# Design review of a minibinder against ribosomal protein eL30

The target was eL30, a protein of the large subunit of the eukaryotic ribosome. Its site was a helical surface where leucines, tyrosines and a threonine lay among positively charged side chains.

Target sequence: MTAAKKASKKQQENINSRLALVMKSGKVVLGLRQTLKSLRQGKAKLVILASNTPALRKSTIEYYSMLSKSGVHHYGGNNIELGTACGRHFKICSMAVLDAGDSDIVRETAKA

The starting binder had 68 residues, arranged as two helices joined by a loop.

Starting sequence: SEAEKERRVAALFAKFFRDMDRIEAEVAAEFGGPAPEEEEPEEMGAEMDAGVELALAELHAEIDEVLQ

Predicted structure:
């Protein structure tokens, strides 16, 4: 395993740990409709998109997030991996963090 | 102007959100009324998501026309 590949896996494991913490201590919404509603209300601090999010949905969410001044993080895993990272038994294509709680996920992912 | 284009795009998003609210109301009525999100039937949620996806496609096309 190359050093770059190992570093990428470690970064994904770190983001997964931050996701688990925000799911426990913070406030999030899951799914397309809830993500869009939270952006509309101005409550979303960070939007997370799975790597296999359809390009149409991705571009539209990025556009509105720019208008709403919300951050967007492109998660390295697919919607199955994102759902598992959030401790759910279903796929999550998009989600929004409304309150990071004890997690630094909003601050650290804004750098990406 | 770029400011005018930004305002027009914002208006298109406002229309899209009204469309989304309408789609949700129409689908909820089809299923006998609104349900709490935690108790929403899977088929009801899938129909709402499909309607929202169609509205997103229309929104994206309208934004492209403004930005051309």
């Amino acid at each position: 395993m190359t050093a770059a590949k190992k570093a990428s896996k470690k970064q994904q494991e770190n983001i997964n740990s931050r996701l688990a913490l925000v799911m426990k201590s913070g406030k999030v919404v899951l799914g397309l409709r809830q993500t869009l509603k939270s952006l509309r209300q101005g409550k979303a601090k960070l939007v997370i998109l799975a790597s296999n999010t359809p390009a149409l949905r991705k571009s539209t969410i990025e556009y509105y997030s720019m208008l709403s001044k919300s951050g967007v993080h492109h998660y390295g895993g697919n919607n199955i991996e994102l759902g598992t990272a959030c401790g759910r038994h279903f796929k999550i294509c998009s989600m929004a963090v409304l309150d990071a709680g004890d997690s630094d996920i909003v601050r650290e992912t804004a750098k990406a | 102007s770029e400011a005018e284009k930004e305002r027009r795009v914002a208006a298109l998003f406002a229309k899209f959100f009204r469309d989304m609210d309408r789609i949700e109301a129409e689908v909820a009525a089809e299923f006998g009324g609104p349900a709490p999100e935690e108790e929403e039937p899977e088929e009801m949620g899938a129909e709402m998501d499909a309607g929202v996806e169609l509205a997103l496609a229309e929104l994206h096309a309208e934004i492209d026309e403004v930005l051309q």

All structures and outcomes here were computed, with no affinity measurements behind them. Each trial made one or two swaps in the current lead, the best binder up to that point.

Trial 1. The predicted effect of serine in place of Phe13 and aspartate in place of Glu24, both in the first helix, was a reduction in binding. Phe13 had rested against target Thr60, Tyr64 and Leu67, while Glu24 had formed salt bridges with target Arg33 and Lys37. The variant could not be placed reliably, so lost nonpolar contact and a shorter acidic reach were only possible causes. The start remained the current lead.

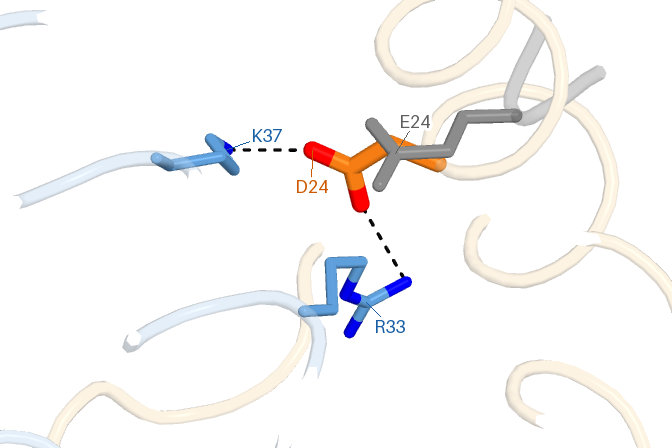
Aspartate in place of binder Glu24 beside target Arg33 and Lys37, with the old side chain gray, the new one orange and target residues blue. These views use one predicted model apiece and draw its polar contacts as dashes; the text follows the consensus of the predictions, so the two can differ.

Trial 2. Binding was modelled for lysine in place of Phe13, and this swap alone hurt it. No dependable bound arrangement emerged. A charged, flexible side chain was probably a poor substitute for the ring on the largely nonpolar patch around target Tyr64 and Leu67. Phe13 stayed.

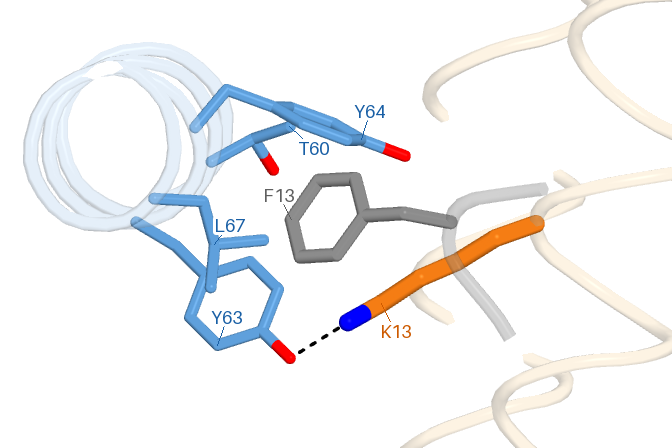
Lysine in place of binder Phe13, with target Thr60, Tyr63, Tyr64 and Leu67.

Trial 3. With aspartate in place of Glu53 in the second helix, the target was predicted to be engaged better than by the current lead. Both acids formed a salt bridge with target Arg57. Binder Leu56 gained contact with target Leu56, while binder Glu6 left target Leu67. The shorter acid may have let the helix settle closer without sacrificing the charge pair. Asp53 was carried forward.

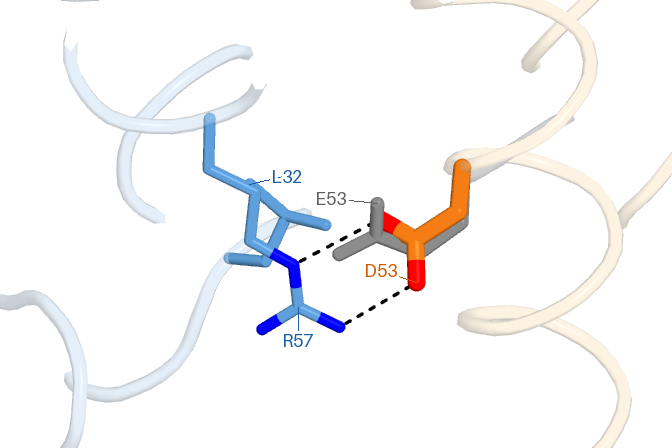
Aspartate in place of binder Glu53, with target Leu32 and Arg57.

Trial 4. The form with tryptophan in place of Phe13 and proline in place of loop residue Glu37 was predicted to grip the target far less tightly. The larger ring kept target Thr60, Tyr63 and Tyr64 but lost Leu67, and proline gave up a hydrogen bond to target Gln34. Binder Asp21 switched from target Arg40 to Lys37, and binder Asp49 lost its bridge to target Arg33. This suggested a shifted fit, though neither swap was isolated. Both were dropped.

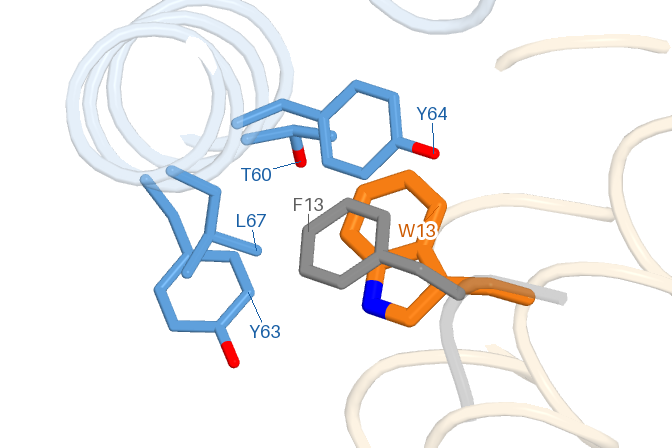
Tryptophan in place of binder Phe13, with target Thr60, Tyr63, Tyr64 and Leu67.

Trial 5. Incorporating asparagine in place of Asp53 was predicted to reduce affinity sharply. The salt bridge to target Arg57 dwindled to a glancing contact, and target Arg33 lost both its bridge with binder Asp49 and its contact with binder Val52. Since asparagine is about the size of aspartate but neutral, the charge was probably what mattered. Asp53 stayed.

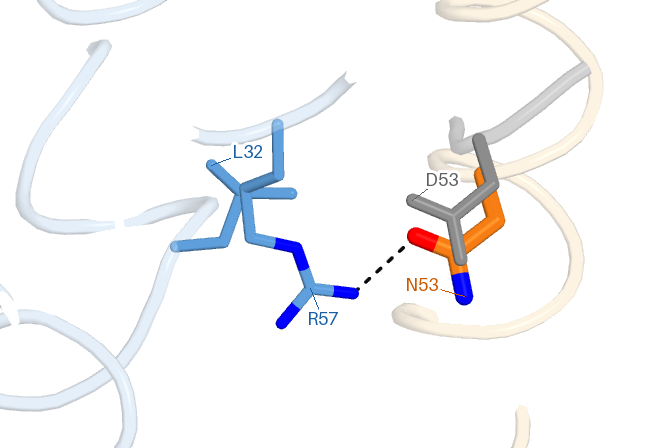
Asparagine in place of binder Asp53, with target Leu32 and Arg57.

Trial 6. With valine in place of both Glu40 in the loop and Asp49 in the second helix, computed affinity fell steeply. Each acid had paired with target Arg33, which valine cannot do. The variant's position on the target was uncertain, but removing charge partners from that arginine was a plausible cause. Neither swap was kept.

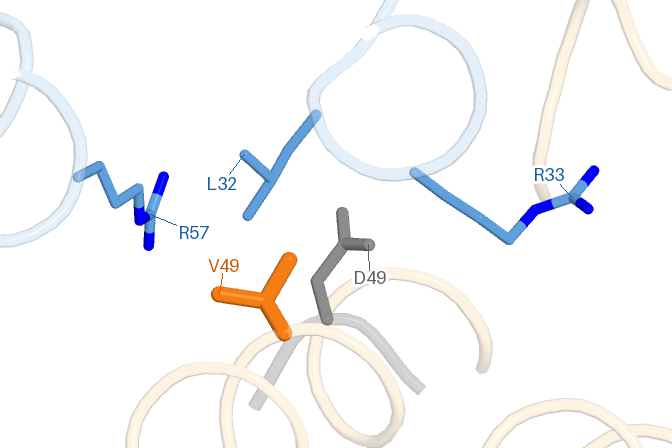
Valine in place of binder Asp49, with target Leu32, Arg33 and Arg57.

Trial 7. The predicted effect of valine in place of Phe17 and arginine in place of Glu40 was a large reduction in binding. Phe17, in the first helix, had covered target Leu36, Arg40 and Tyr64. No trustworthy complex resulted; valine may have left a hollow, and the new arginine may have repelled target Arg33. The current lead stood.

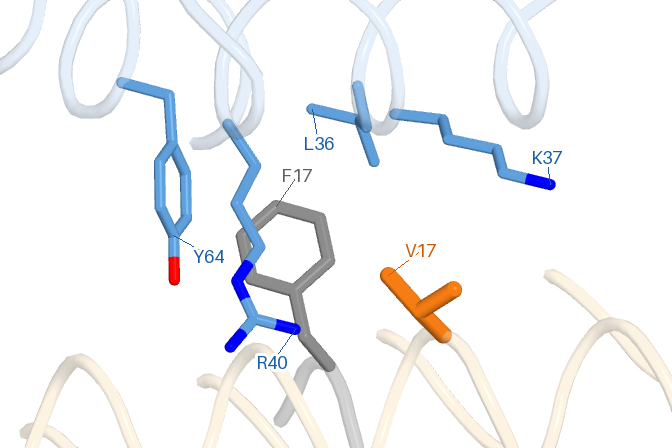
Valine in place of binder Phe17, with target Leu36, Lys37, Arg40 and Tyr64.

Trial 8. Binding was modelled for aspartate in place of Leu56 in the binder's second helix, and it suffered badly. The leucine had nestled against target Leu56, Arg57 and Thr60. The variant had no reliable placement, but the cost of burying a charge probably outweighed any attraction to the nearby arginine. The swap was discarded.

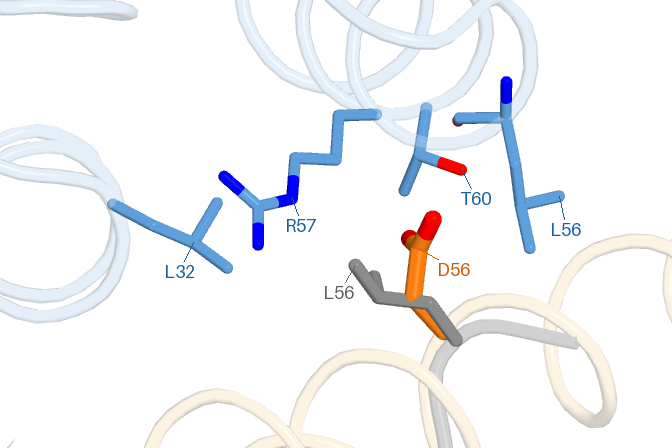
Aspartate in place of binder Leu56, overlaid on the earlier design's pose, with target Leu32, Leu56, Arg57 and Thr60.

Trial 9. With methionine in place of Glu24 and arginine in place of Val52, predicted engagement was far worse than for the current lead. Glu24 had paired with target Arg33 and Lys37, and Val52, in the second helix, had lain against target Leu32 and Arg33. Lost salt bridges or a bulky positive group beside that arginine could have been responsible, but the complex was too uncertain to tell. Both swaps were dropped.

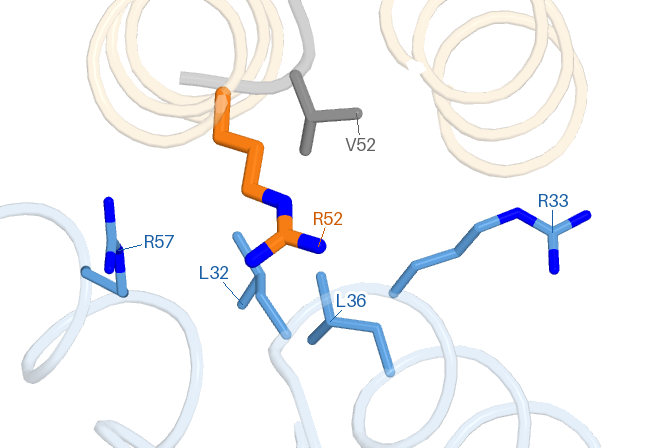
Arginine in place of binder Val52, with target Leu32, Arg33, Leu36 and Arg57.

Trial 10. The form with valine in place of Gly45 and methionine in place of Leu56, both in the second helix, was predicted to grip more tightly. Methionine kept the leucine's contacts and added target Leu32, which binder Asp49 now met too. Val45, like the glycine, only grazed target Arg33. The contacts pointed to methionine's longer, flexible chain, though a contribution from valine could not be excluded. Both entered the current lead.

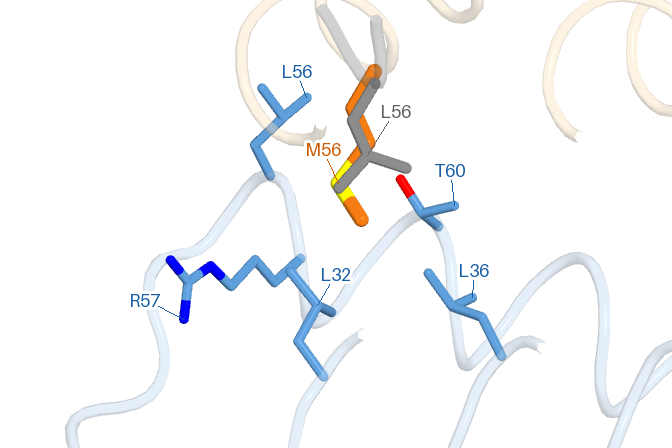
Methionine in place of binder Leu56, with target Leu32, Leu36, Leu56, Arg57 and Thr60.

Trial 11. Incorporating phenylalanine in place of Met56 was predicted to reduce affinity greatly. The ring reached target Leu36 and Ile61 but left target Leu56. Binder Asp49 lost its hold on target Leu32 and Arg33, and binder Met20 left target Lys37, although binder Glu39 gained target Phe90. The rigid ring probably made room for itself at its neighbours' expense. Met56 stayed.

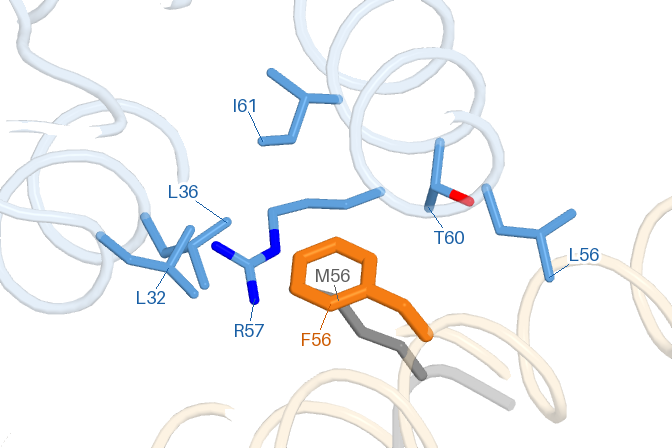
Phenylalanine in place of binder Met56, with target Leu32, Leu36, Leu56, Arg57, Thr60 and Ile61.

Trial 12. With arginine in place of Ala10 in the first helix, computed affinity rose. Alanine had made no lasting contact, whereas arginine lay along target Leu67 and formed a hydrogen bond to its backbone. Its length and polar tip apparently extended the edge of the interface. Arg10 was carried forward.

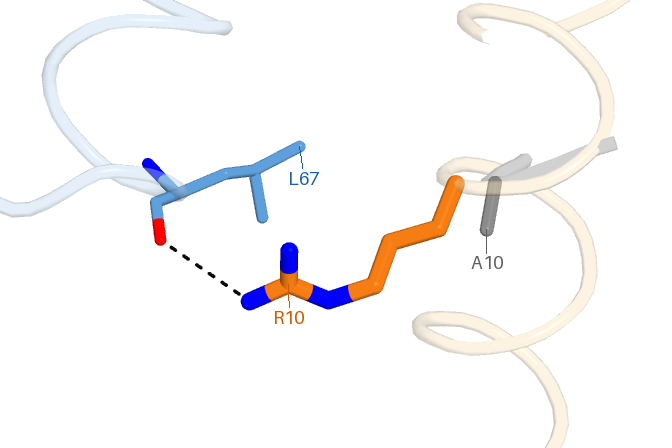
Arginine in place of binder Ala10, with target Leu67.

Trial 13. The predicted effect of asparagine in place of Phe17 and lysine in place of Ala57 was a large loss of binding. Asparagine made hydrogen bonds with target Arg40 and Tyr64 but lost Leu36, while the lysine, in the second helix, made fuller contact with target Leu56. Binder Arg10 let go of target Leu67, and binder Val9 of target Tyr63. The new polar bonds seemingly could not replace the ring's bulk, though lysine may have shared the blame. Neither swap was kept.

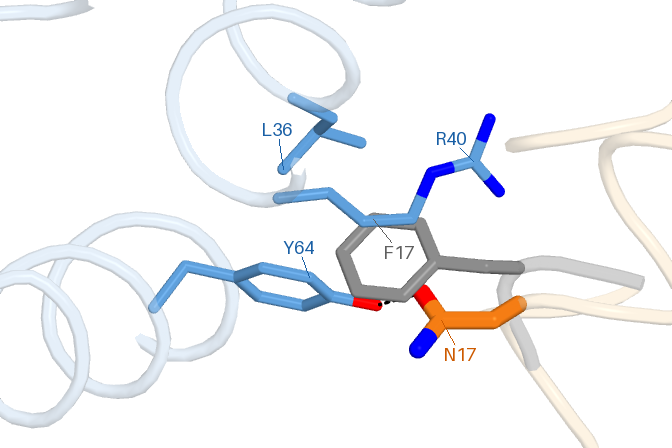
Asparagine in place of binder Phe17, with target Leu36, Arg40 and Tyr64.

Trial 14. Binding was modelled for tyrosine in place of Val45 and arginine in place of Asp53, which together hurt it severely. Tyrosine found no stable partner, and position 53 lost its bridge to target Arg57. Binder Asp49 turned from target Arg33 to Arg57, and a new bridge from binder Glu38 to target Arg88 did not compensate. The charge reversal was the likelier cause, given trial 5. The current lead stood.

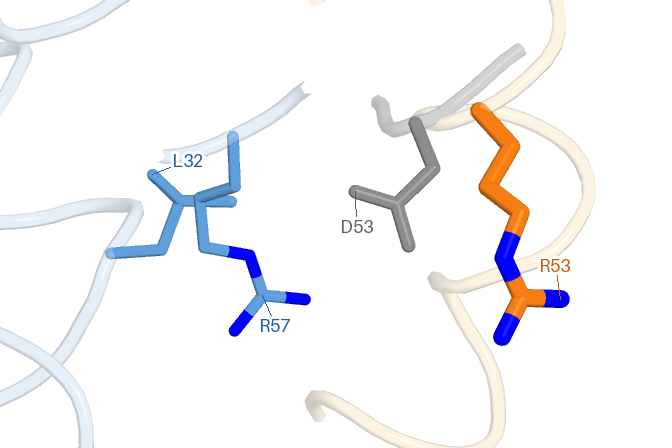
Arginine in place of binder Asp53, with target Leu32 and Arg57.

Trial 15. With proline in place of Glu37 and serine in place of His60, predicted engagement was better than for the current lead. Proline still met target Gln34 but lacked the glutamate's bridge to target Lys37. Serine, in the second helix, only brushed target Leu56, giving up histidine's contact with target Ser59 and hydrogen bond to Thr60. These losses did not explain the gain, which may have come from binder Phe13 settling onto target Thr60 and binder Met56 onto target Leu36. Both swaps were carried forward, with neither credited alone.

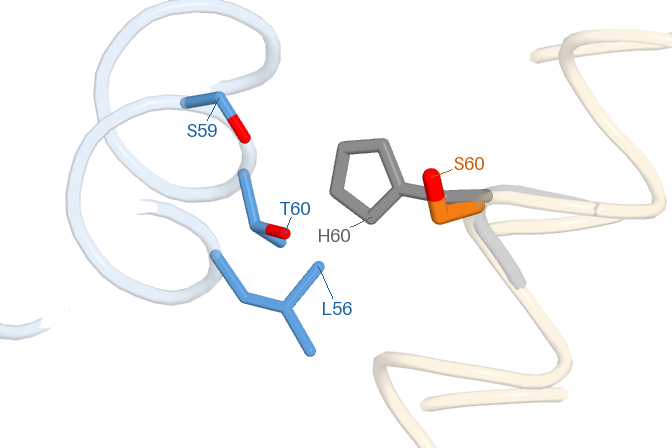
Serine in place of binder His60, with target Leu56, Ser59 and Thr60.

Trial 16. The form with alanine in place of Glu40 and tryptophan in place of Asp53 was predicted to grip far less tightly. Alanine lost the bridge to target Arg33, and tryptophan leaned on target Arg57 without balancing its charge. Binder Phe13, Asp49 and Met56 also lost contact with target Tyr63, Leu32 and Leu36, respectively. Added bulk seemed no substitute for charge pairing, and both swaps were dropped.

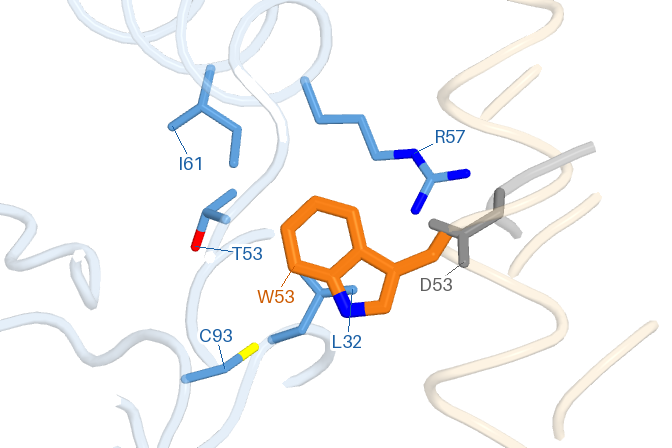
Tryptophan in place of binder Asp53, with target Leu32, Thr53, Arg57, Ile61 and Cys93.

Trial 17. Incorporating asparagine in place of Asp21 and threonine in place of Asp49, one in each helix, was predicted to reduce affinity. Their respective bridges to target Arg40 and Arg33 disappeared, leaving only faint contacts. Binder Met20 also left target Arg33, and binder Met56 left target Leu36. Neutral polar groups apparently served these arginines less well than acids. The current lead stood.

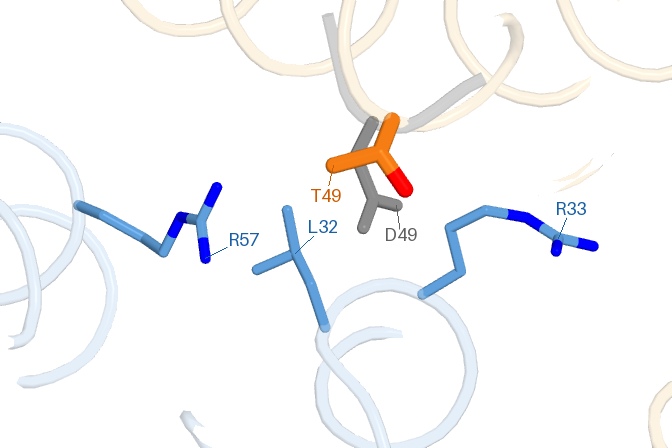
Threonine in place of binder Asp49, with target Leu32, Arg33 and Arg57.

Trial 18. With glutamine in place of Met56 and methionine in place of the binder's Leu67, computed affinity fell sharply. Glutamine retained target Leu56, Arg57 and Thr60 but lost Leu32 and Leu36, while Met67, near the end of the second helix, loosened the contact with target Tyr63. Glutamine resembles methionine in length, so its polarity was a likely problem, though not an isolated one. Neither swap was kept.

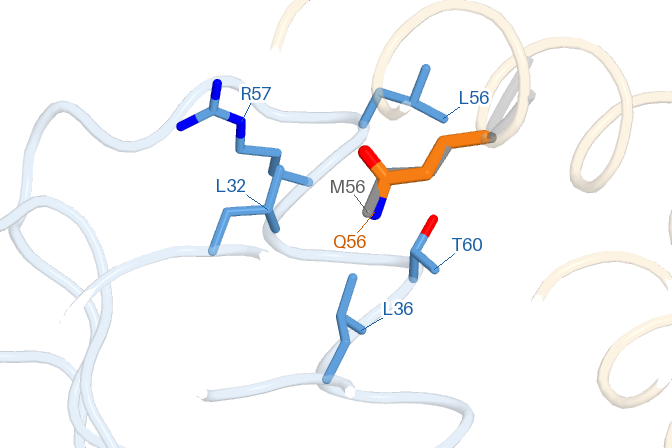
Glutamine in place of binder Met56, with target Leu32, Leu36, Leu56, Arg57 and Thr60.

The best design was that of trial 15, which differed from the start by Arg10, Pro37, Val45, Asp53, Met56 and Ser60. It was predicted to bind far better than the start, and its interface was modelled with confidence.

Final sequence: SEAEKERRVRALFAKFFRDMDRIEAEVAAEFGGPAPPEEEPEEMVAEMDAGVDLAMAELSAEIDEVLQ

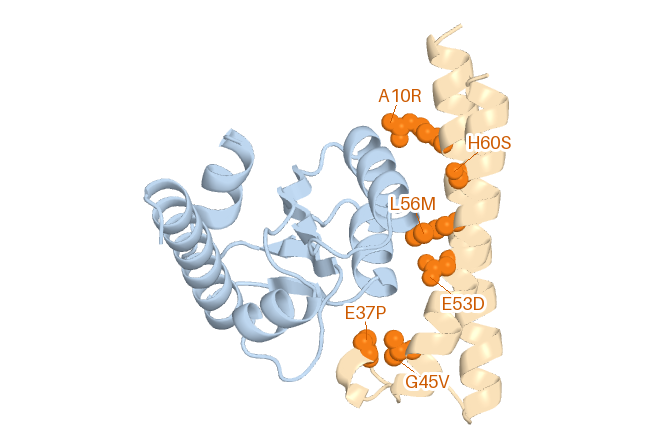
The whole final complex, with the target pale blue, the binder pale orange and side chains that differ from the start as orange spheres.

Overall, the predictions favored a nonpolar core bordered by acids. On the binder's first helix, they favored phenylalanine at position 13, against target Thr60, Tyr63, Tyr64 and Leu67, and at position 17, against target Leu36, Arg40 and Tyr64, with binder Arg10 reaching the backbone of target Leu67. On the second helix, position 56 was best served by a flexible nonpolar chain such as methionine, alongside binder Val52. Position 53 called for an acid facing target Arg57, preferably aspartate. Binder Glu24, Glu40 and Asp49 surrounded target Arg33, and binder Asp21 paired with target Arg40, although these acids, like Phe17 and Val52, were changed only in paired swaps.

The predictions disfavored neutralizing or reversing the acids that faced those arginines, putting charged or polar groups in the core, and shrinking the ring at position 17. Extra bulk also fared poorly, as in the variants with tryptophan at 13 or phenylalanine at 56, both of which lost the bridge from binder Asp49 to target Arg33.